# Side-chain replacements in a nanobody against an Actinomyces response regulator

Our target came from an Actinomyces response regulator transcription factor: MTLAPRSVSAPWRRPGRPRPGSARRELDVIAAAAEGLTTEEIATRLYISTSTVKTHLHSAQDRVGARNRVHLAVLAERAGLLG

Our starting binder was this nanobody: EVQLVESGGGLVQPGGSLTLSCAASGFTVSDYLMAWYRQAPGKKRELVAGIFPDGGLDYMDSVKGRFTISRDNAKNSVYLQMNSLRAEDTAVYYCARIDPSRYRYSYEQHWGQGTLVTVSS

Predicted starting complex, target first:
């Protein structure tokens, strides 16, 4: 058994492959939130509704067990999702 | 060449309905995020509704339940069905194709010329 640190960045794996067409948007929402943009700023920059921004953030937080947006940003950075 | 041509705007009474159409050429509408935006005089352009390549839908809160975005891939067209229209819906409506660029947070935008919707007694 190898415990290669699986380590790794381990508890975070990229959420299952994003659906075509929305994949980039979810990652961009996470990255923008990690840089401190407000929900309104994210919505404007990414051409989506504030409701959709909130949905993406909540889904991402739930999927990876993040406790809040700051924790989500840390986990996303560790997983290499913020390029 | 990417072209988007809106039609279907007009004068309508409060509570009325209109269907806006966006005929697209130079690309396949189902491959892109397609959206309707609107701009009222003196206001900034705002997202009304969007439809993603995978069919996911996005609506601004004030139009949910009243407006429906759809597309017809055979006609390469996008539609906005507007019901229960209110004076606040008066605006020029624009069809848009929104693409991610290769740079994060950078999106390319292609806009039609707009179609005017006036909701007035």
């Amino acid at each position: 058994m190898t415990l290669a640190p699986r380590s790794v960045s381990a508890p975070w794996r990229r959420p299952g492959r994003p659906r075509p067409g929305s994949a980039r948007r979810e990652l961009d929402v996470i990255a923008a939130a990690a840089e401190g943009l407000t929900t309104e700023e994210i919505a404007t920059r990414l051409y989506i509704s504030t409701s959709t921004v909130k949905t993406h953030l909540h889904s991402a937080q739930d999927r990876v067990g993040a406790r809040n947006r700051v924790h989500l940003a840390v986990l996303a950075e560790r997983a290499g999702l913020l390029g | 060449e990417v072209q988007l041509v809106e039609s279907g705007g007009g004068l309508v009474q409060p509570g009325g309905s209109l269907t806006l159409s966006c005929a697209a050429s130079g690309f396949t509408v189902s491959d892109y995020l397609m959206a309707w935006y609107r701009q009222a005089p003196g206001k900034k352009r705002e997202l009304v509704a969007g439809i993603f390549p995978d069919g996911g839908l996005d609506y601004m809160d004030s139009v949910k339940g009243r407006f429906t975005i759809s597309r017809d891939n055979a006609k390469n067209s996008v539609y906005l069905q507007m019901n229960s229209l209110r004076a606040e819906d008066t605006a020029v409506y624009y069809c848009a194709r929104i693409d991610p660029s290769r740079y994060r947070y950078s999106y390319e935008q292609h806009w039609g010329q707009g179609t005017l919707v006036t909701v007035s007694s």

The site spanned target helices bearing R25, D28, A31, A32 and T52, and a loop bearing Y47, I48 and S49. Numbering runs sequentially along each chain, without an antibody scheme. All structures and outcomes here were predicted by a model, and none was tested experimentally. Each trial was made from, and compared with, the best design so far, which we will call the working design.

## Trial 1: D to H at position 58, Q to M at position 109

In the binder's CDR2, D58 hydrogen-bonded to target S49 and T52, while Q109 in CDR3 bonded to target Y47. With both replaced, the nanobody was expected to be a weaker binder. It had no reliable pose, so lost hydrogen bonds were only a plausible cause.

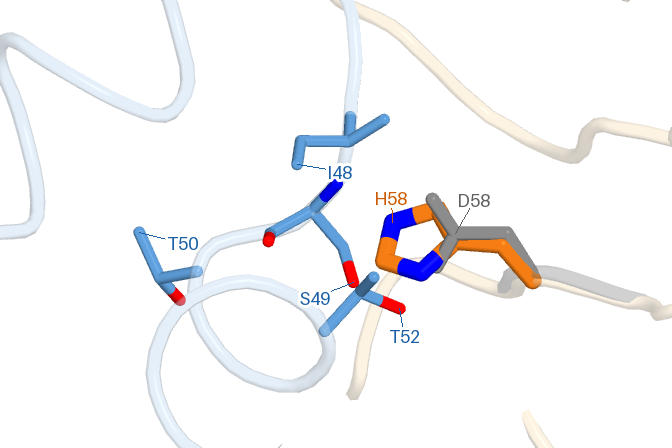
D to H at position 58 on the earlier pose, with the old side chain gray, the new one orange, and target I48, S49, T50 and T52 blue. Dashes in these pictures mark polar contacts in a single prediction; a bond that most other predictions lack is treated as absent in the text.

## Trial 2: R to Y at position 104, Q to P at position 109

R104 in CDR3 touched target A31 and L82 and bonded to the backbone of L81; binder Q109 bonded to target Y47. This pair was expected to give a stronger binder, and both replacements were kept. In a shifted pose, Y104 grazed target R45, P109 rested on target Y47, and binder F52 and Y103 gained contacts. The new seating may have helped, but neither replacement could be credited alone.

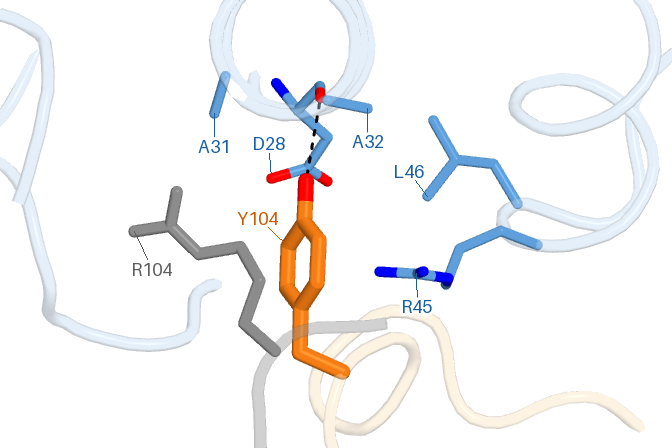
R to Y at position 104 on the new pose, with target D28, A31, A32, R45 and L46.

## Trial 3: D to S at position 54, Y to W at position 107

D54 in CDR2 brushed target S22, and Y107 in CDR3 bonded through its backbone to target Y47. A much weaker binder was expected. The model could not place it with confidence, leaving the cause unresolved.

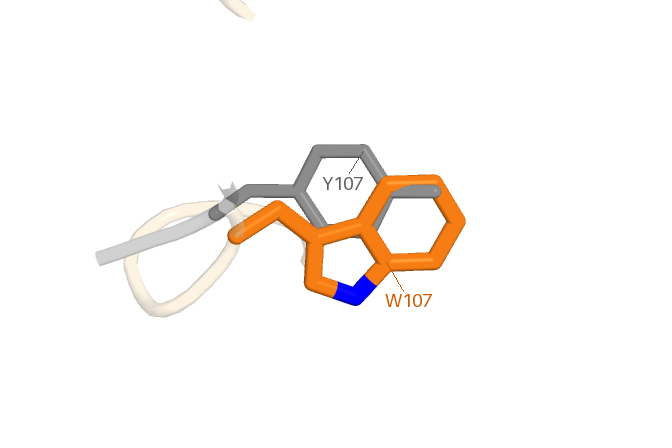
Y to W at position 107 on the earlier pose, with no target residue near enough to draw.

## Trial 4: F to Y at position 52

The ring of F52 in CDR2 lay against target R25 and I48. Adding a hydroxyl was expected to make a far weaker binder. No dependable pose emerged; perhaps the polar group lacked room or a partner there.

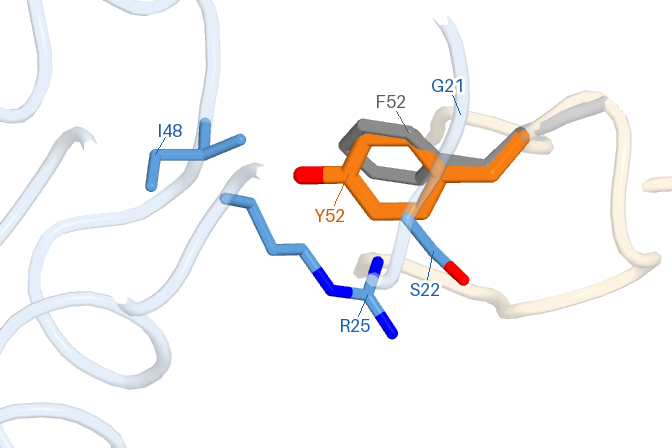
F to Y at position 52 on the earlier pose, with target G21, S22, R25 and I48.

## Trial 5: Y to L at position 105

In the working design, Y105 of CDR3 held no steady contact with the target. The leucine variant was expected to be a stronger binder and was carried forward. L105 made no lasting contact either, so the contacts did not explain the gain.

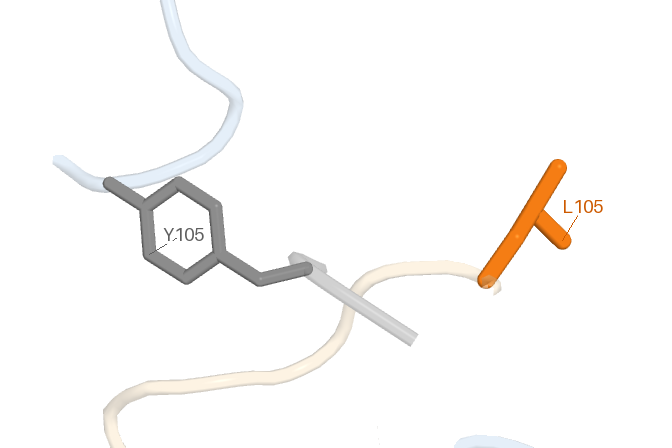
Y to L at position 105 on the new pose, with no target residue within drawing range.

## Trial 6: L to H at position 33

Over in CDR1, L33 leaned on target Y47. Histidine was expected to yield a stronger binder, and it joined the working design. H33 hydrogen-bonded to target R25 as the pose shifted. Binder Y37 met target Y47, and binder F52 and D54 reached target S22, although D54 lost a salt bridge to target R25. The benefit may have come from this whole rearrangement.

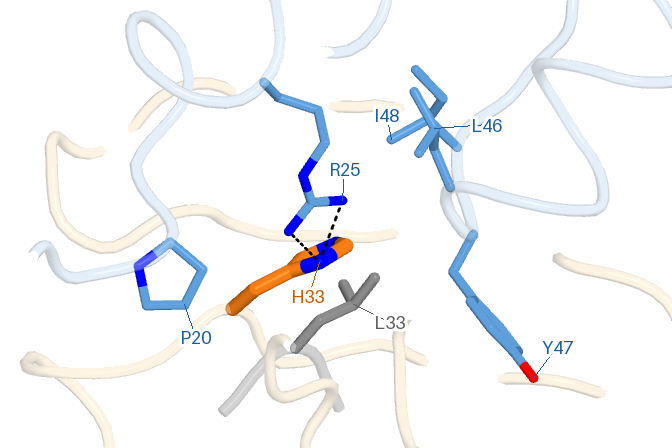
L to H at position 33, with target P20, R25, L46, Y47 and I48.

## Trial 7: D to E at position 54

Binder D54 now hydrogen-bonded to target S22. With the longer acid, the nanobody was expected to bind about equally well, and aspartate stayed. E54 kept the bond and added some packing on that serine, suggesting room for either length.

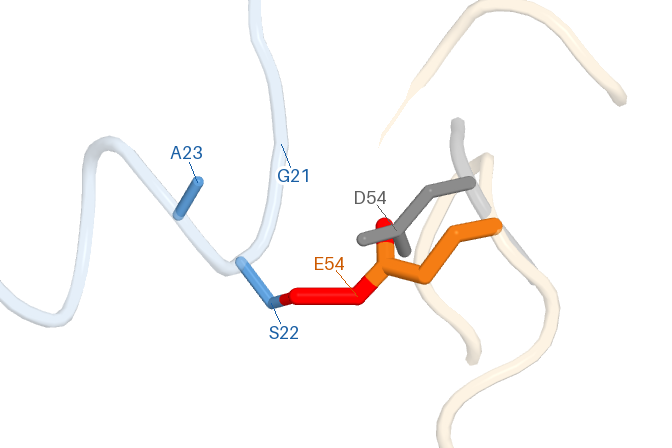
D to E at position 54, with target G21, S22 and A23.

## Trial 8: D to A at position 58

Binder D58 bonded to the side chains of target S49 and T52 and to the S49 backbone. The alanine variant was expected to be a much weaker binder. It found no convincing pose, probably because a methyl group cannot accept the hydrogen bonds that a carboxylate does.

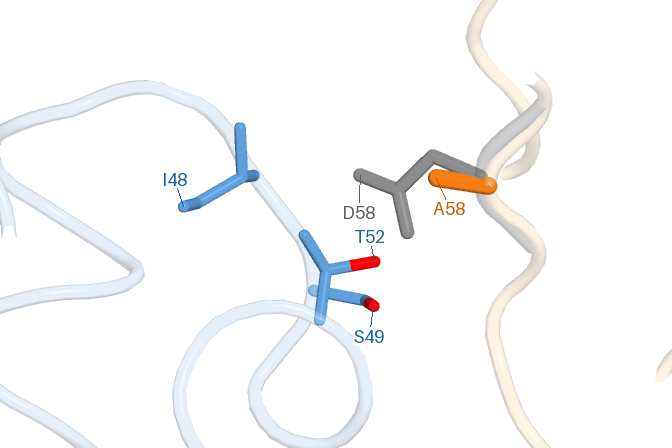
D to A at position 58 on the earlier pose, with target I48, S49 and T52.

## Trial 9: D to Y at position 54, Y to H at position 107

Binder D54 bonded to target S22, while binder Y107 bonded to target R25 and D28 and lay against L46 and Y47. The expectation was a far weaker binder. The pose moved, leaving Y54 just skimming target G21 and H107 hardly reaching target Y47. Histidine may have been too short to stand in for tyrosine, though either replacement could have been responsible.

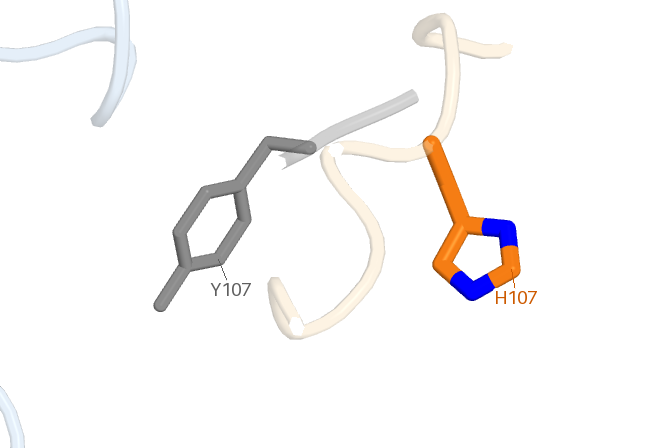
Y to H at position 107 on the new pose, with no target residue close enough to show.

## Trial 10: P to E at position 53, D to S at position 58

P53 in CDR2 sat against target P20 and G21, and binder D58 held target S49 and T52. Together, these replacements were expected to produce a much weaker binder. No trustworthy pose was found. Losing D58 could have been enough, given the alanine result, so proline's role remained unknown.

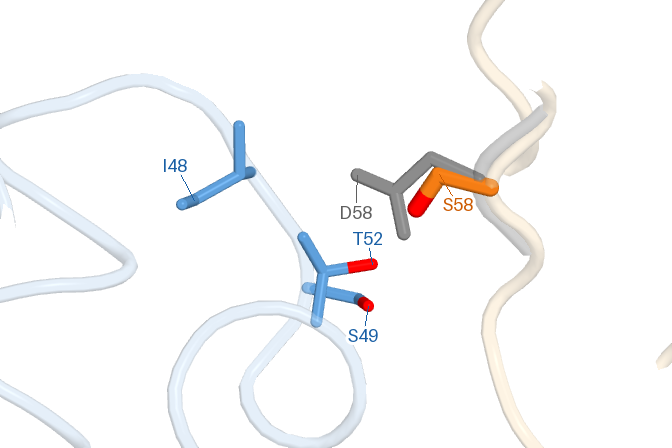
D to S at position 58 on the earlier pose, with target I48, S49 and T52.

## Trial 11: I to G at position 98, L to Y at position 105

Within CDR3, I98 touched target Y47. Binder L105 by now covered target D28, A31 and A32, with a backbone bond to target R45. This variant was expected to be a far weaker binder, and its placement was uncertain. Glycine may have removed packing and loosened the loop, but the tyrosine could also have contributed.

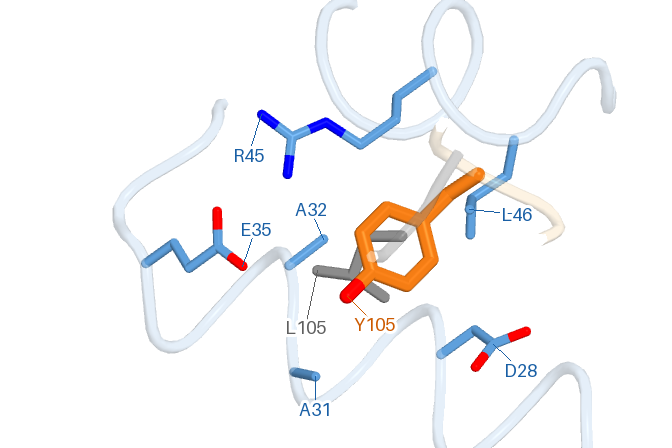
L to Y at position 105, with target D28, A31, A32, E35, R45 and L46.

## Trial 12: P to L at position 109

Binder P109 rested against target Y47. With leucine there, a weaker binder was expected. L109 still touched that tyrosine, but binder Y37 lost it, and binder F52 and Y107 each lost some packing. Proline's rigid ring may have helped hold the surrounding interface in place.

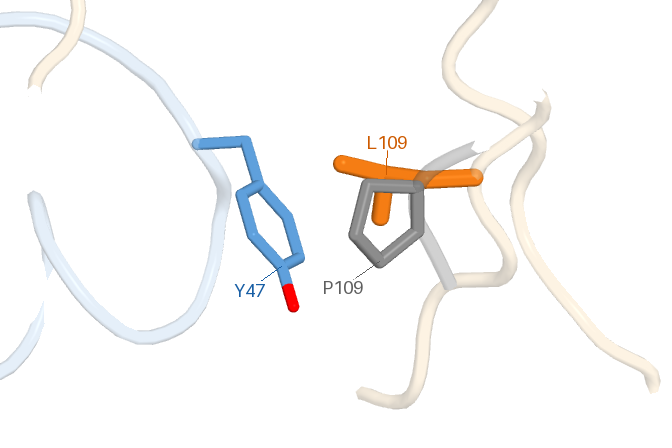
P to L at position 109, with target Y47.

## Trial 13: G to Y at position 56

G56 in CDR2 had no side chain and no consistent target contact. The tyrosine variant was expected to be a stronger binder and became the working design. Y56 lay against target R25, T52 and H56 and hydrogen-bonded to T52, while binder D54 regained its salt bridge. Filling this space apparently outweighed the loss of the bonds from binder H33 and Y107 to target R25.

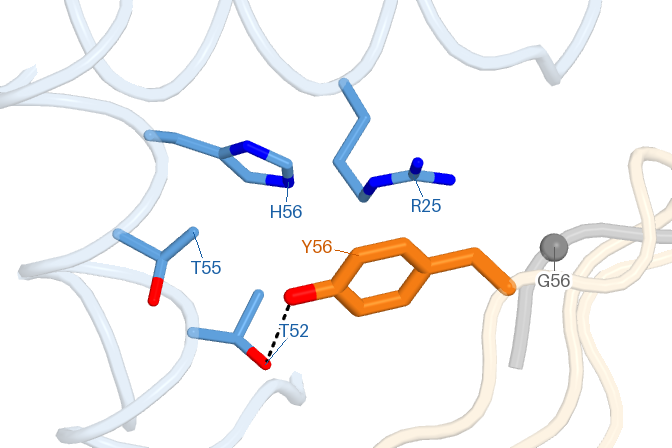
G to Y at position 56, with target R25, T52, T55 and H56.

## Trial 14: L to W at position 105

Binder L105 lay on target D28, A31 and A32, its backbone bonded to target R45. Tryptophan was expected to make the nanobody a weaker binder. W105 reached further, to target E35 and L37, but the pose shifted, the backbone bond disappeared, and binder Y56 left target H56. The extra bulk probably disturbed the fit.

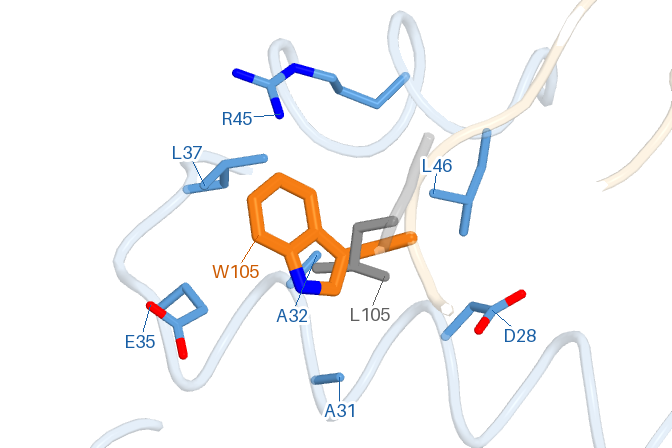
L to W at position 105 on the new pose, with target residues including D28, A31, A32, E35, L37 and R45.

## Trial 15: Y to W at position 107, P to E at position 109

Binder Y107 bonded to target D28 and touched L46 and Y47; binder P109 also touched Y47. A much weaker binder was expected from this pair. Both new residues kept that packing, and E109 added a bond to target Y47. However, the pose moved, and the bonds to target D28 and R45 were lost. The missing hydroxyl, the missing proline or both may have mattered.

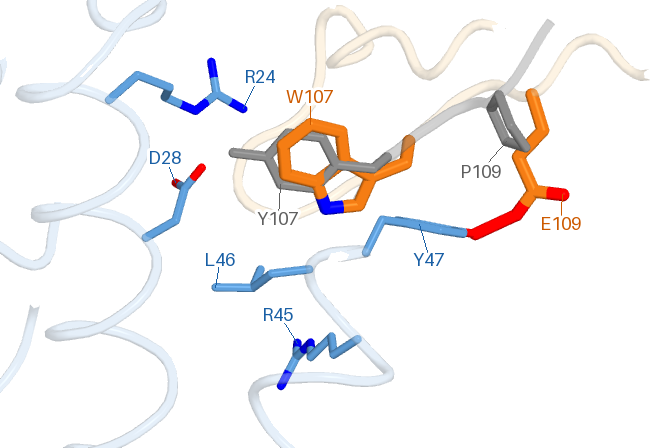
Y to W at position 107 and P to E at position 109, with target R24, D28, R45, L46 and Y47.

## Trial 16: L to Y at position 105

Binder L105 still covered target D28, A31 and A32 and bonded to R45. Tyrosine alone was expected to give a weaker binder. It covered the same patch without the backbone bond, while binder D54 lost its salt bridge and Y56 some packing. As with tryptophan, an aromatic ring seemed to unsettle CDR2. The drop was milder than in trial 11, hinting that glycine had contributed there, although the working designs differed.

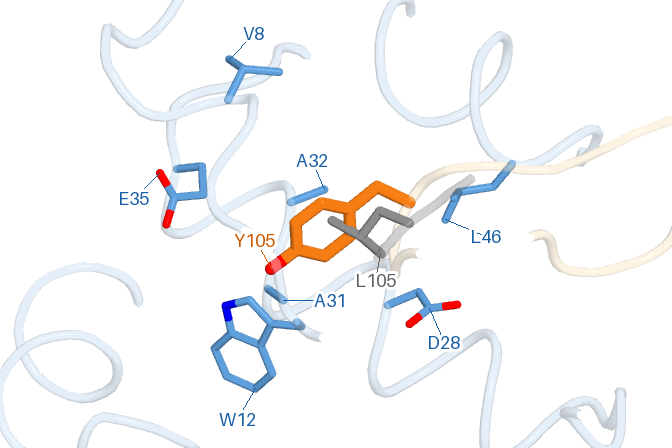
L to Y at position 105, with target V8, W12, D28, A31, A32, E35 and L46.

## Trial 17: D to I at position 58

Binder D58 retained its bonds to target S49 and T52. With isoleucine, the nanobody was expected to be a far weaker binder. The model settled on no clear pose, and nonpolar bulk seemed no substitute for the carboxylate.

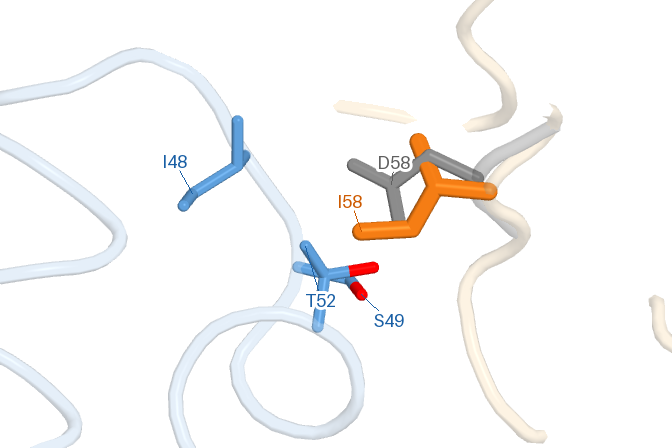
D to I at position 58 on the earlier pose, with target I48, S49 and T52.

## Trial 18: R to V at position 102

R102 in CDR3 had no regular partner on the target. Expected binding was essentially unchanged with valine, so arginine remained. V102 found no partner either, which probably explained the tolerance.

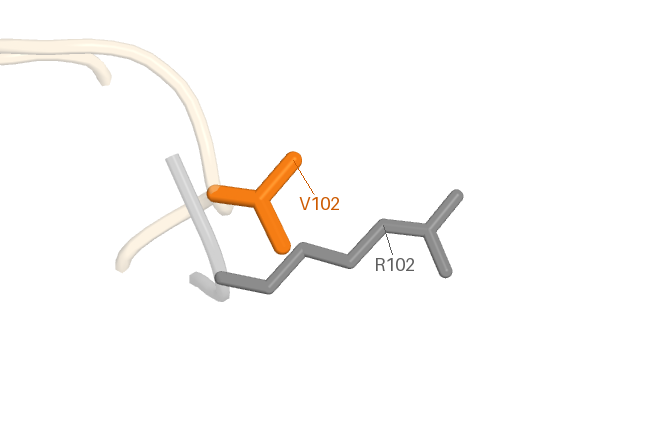
R to V at position 102, with no target residue near enough to appear.

## Trial 19: D to E at position 31

D31 in CDR1 made only glancing contact with target P20. The variant was expected to be a comparable binder and was not kept. E31 had no persistent contact, suggesting that this position contributed little.

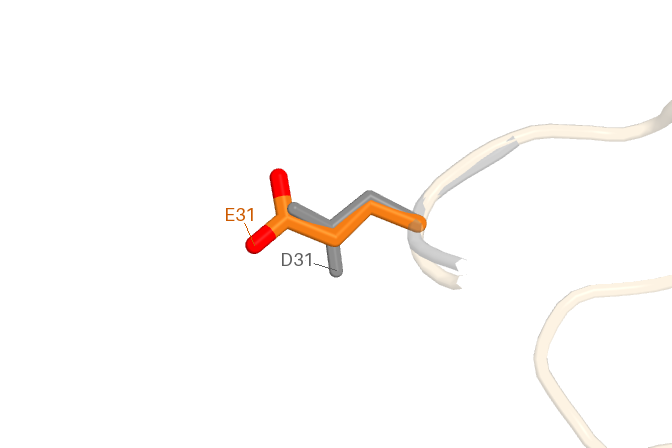
D to E at position 31 on the new pose, with no target residue close enough to draw.

## The final design and what the target favored

The best design was the one from trial 13: EVQLVESGGGLVQPGGSLTLSCAASGFTVSDYHMAWYRQAPGKKRELVAGIFPDGYLDYMDSVKGRFTISRDNAKNSVYLQMNSLRAEDTAVYYCARIDPSRYYLSYEPHWGQGTLVTVSS

It differed from the start by H33, Y56, Y104, L105 and P109. It was expected to be a far stronger binder than the start, with moderate confidence in the modelled interface.

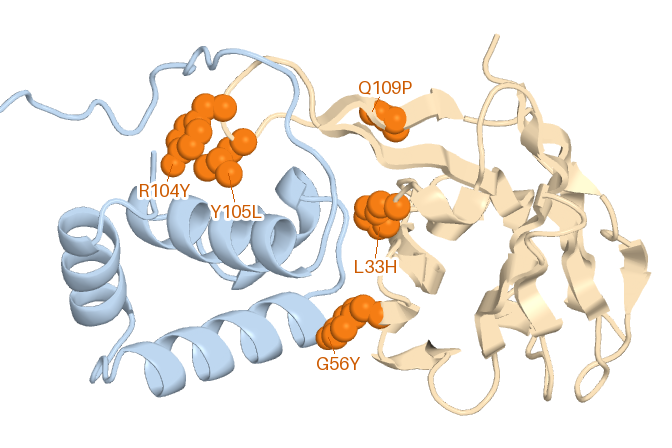
The final complex, with the target pale blue, the binder pale orange, and side chains that differ from the start as orange spheres.

So what did this target want? In CDR2, the predictions favored aspartate at 58 to accept hydrogen bonds from target S49 and T52, phenylalanine at 52 against target R25 and I48, and tyrosine at 56 reaching target T52 and H56. Either acid served at 54 when they were compared.

Around target Y47, they favored a cluster of binder H33, Y37, I98, Y107 and P109, with histidine preferred to leucine at 33 and proline to leucine at 109. Y107 also bonded to target D28, though it and I98 were only ever replaced alongside another residue. Against target A31 and A32, leucine at 105 was preferred to the larger aromatics. Binder positions 31 and 102 tolerated the replacements tried.

The predictions argued against giving up D58, adding a hydroxyl at 52, or putting a bulky ring at 105, where touching more of the target came at the expense of contacts elsewhere.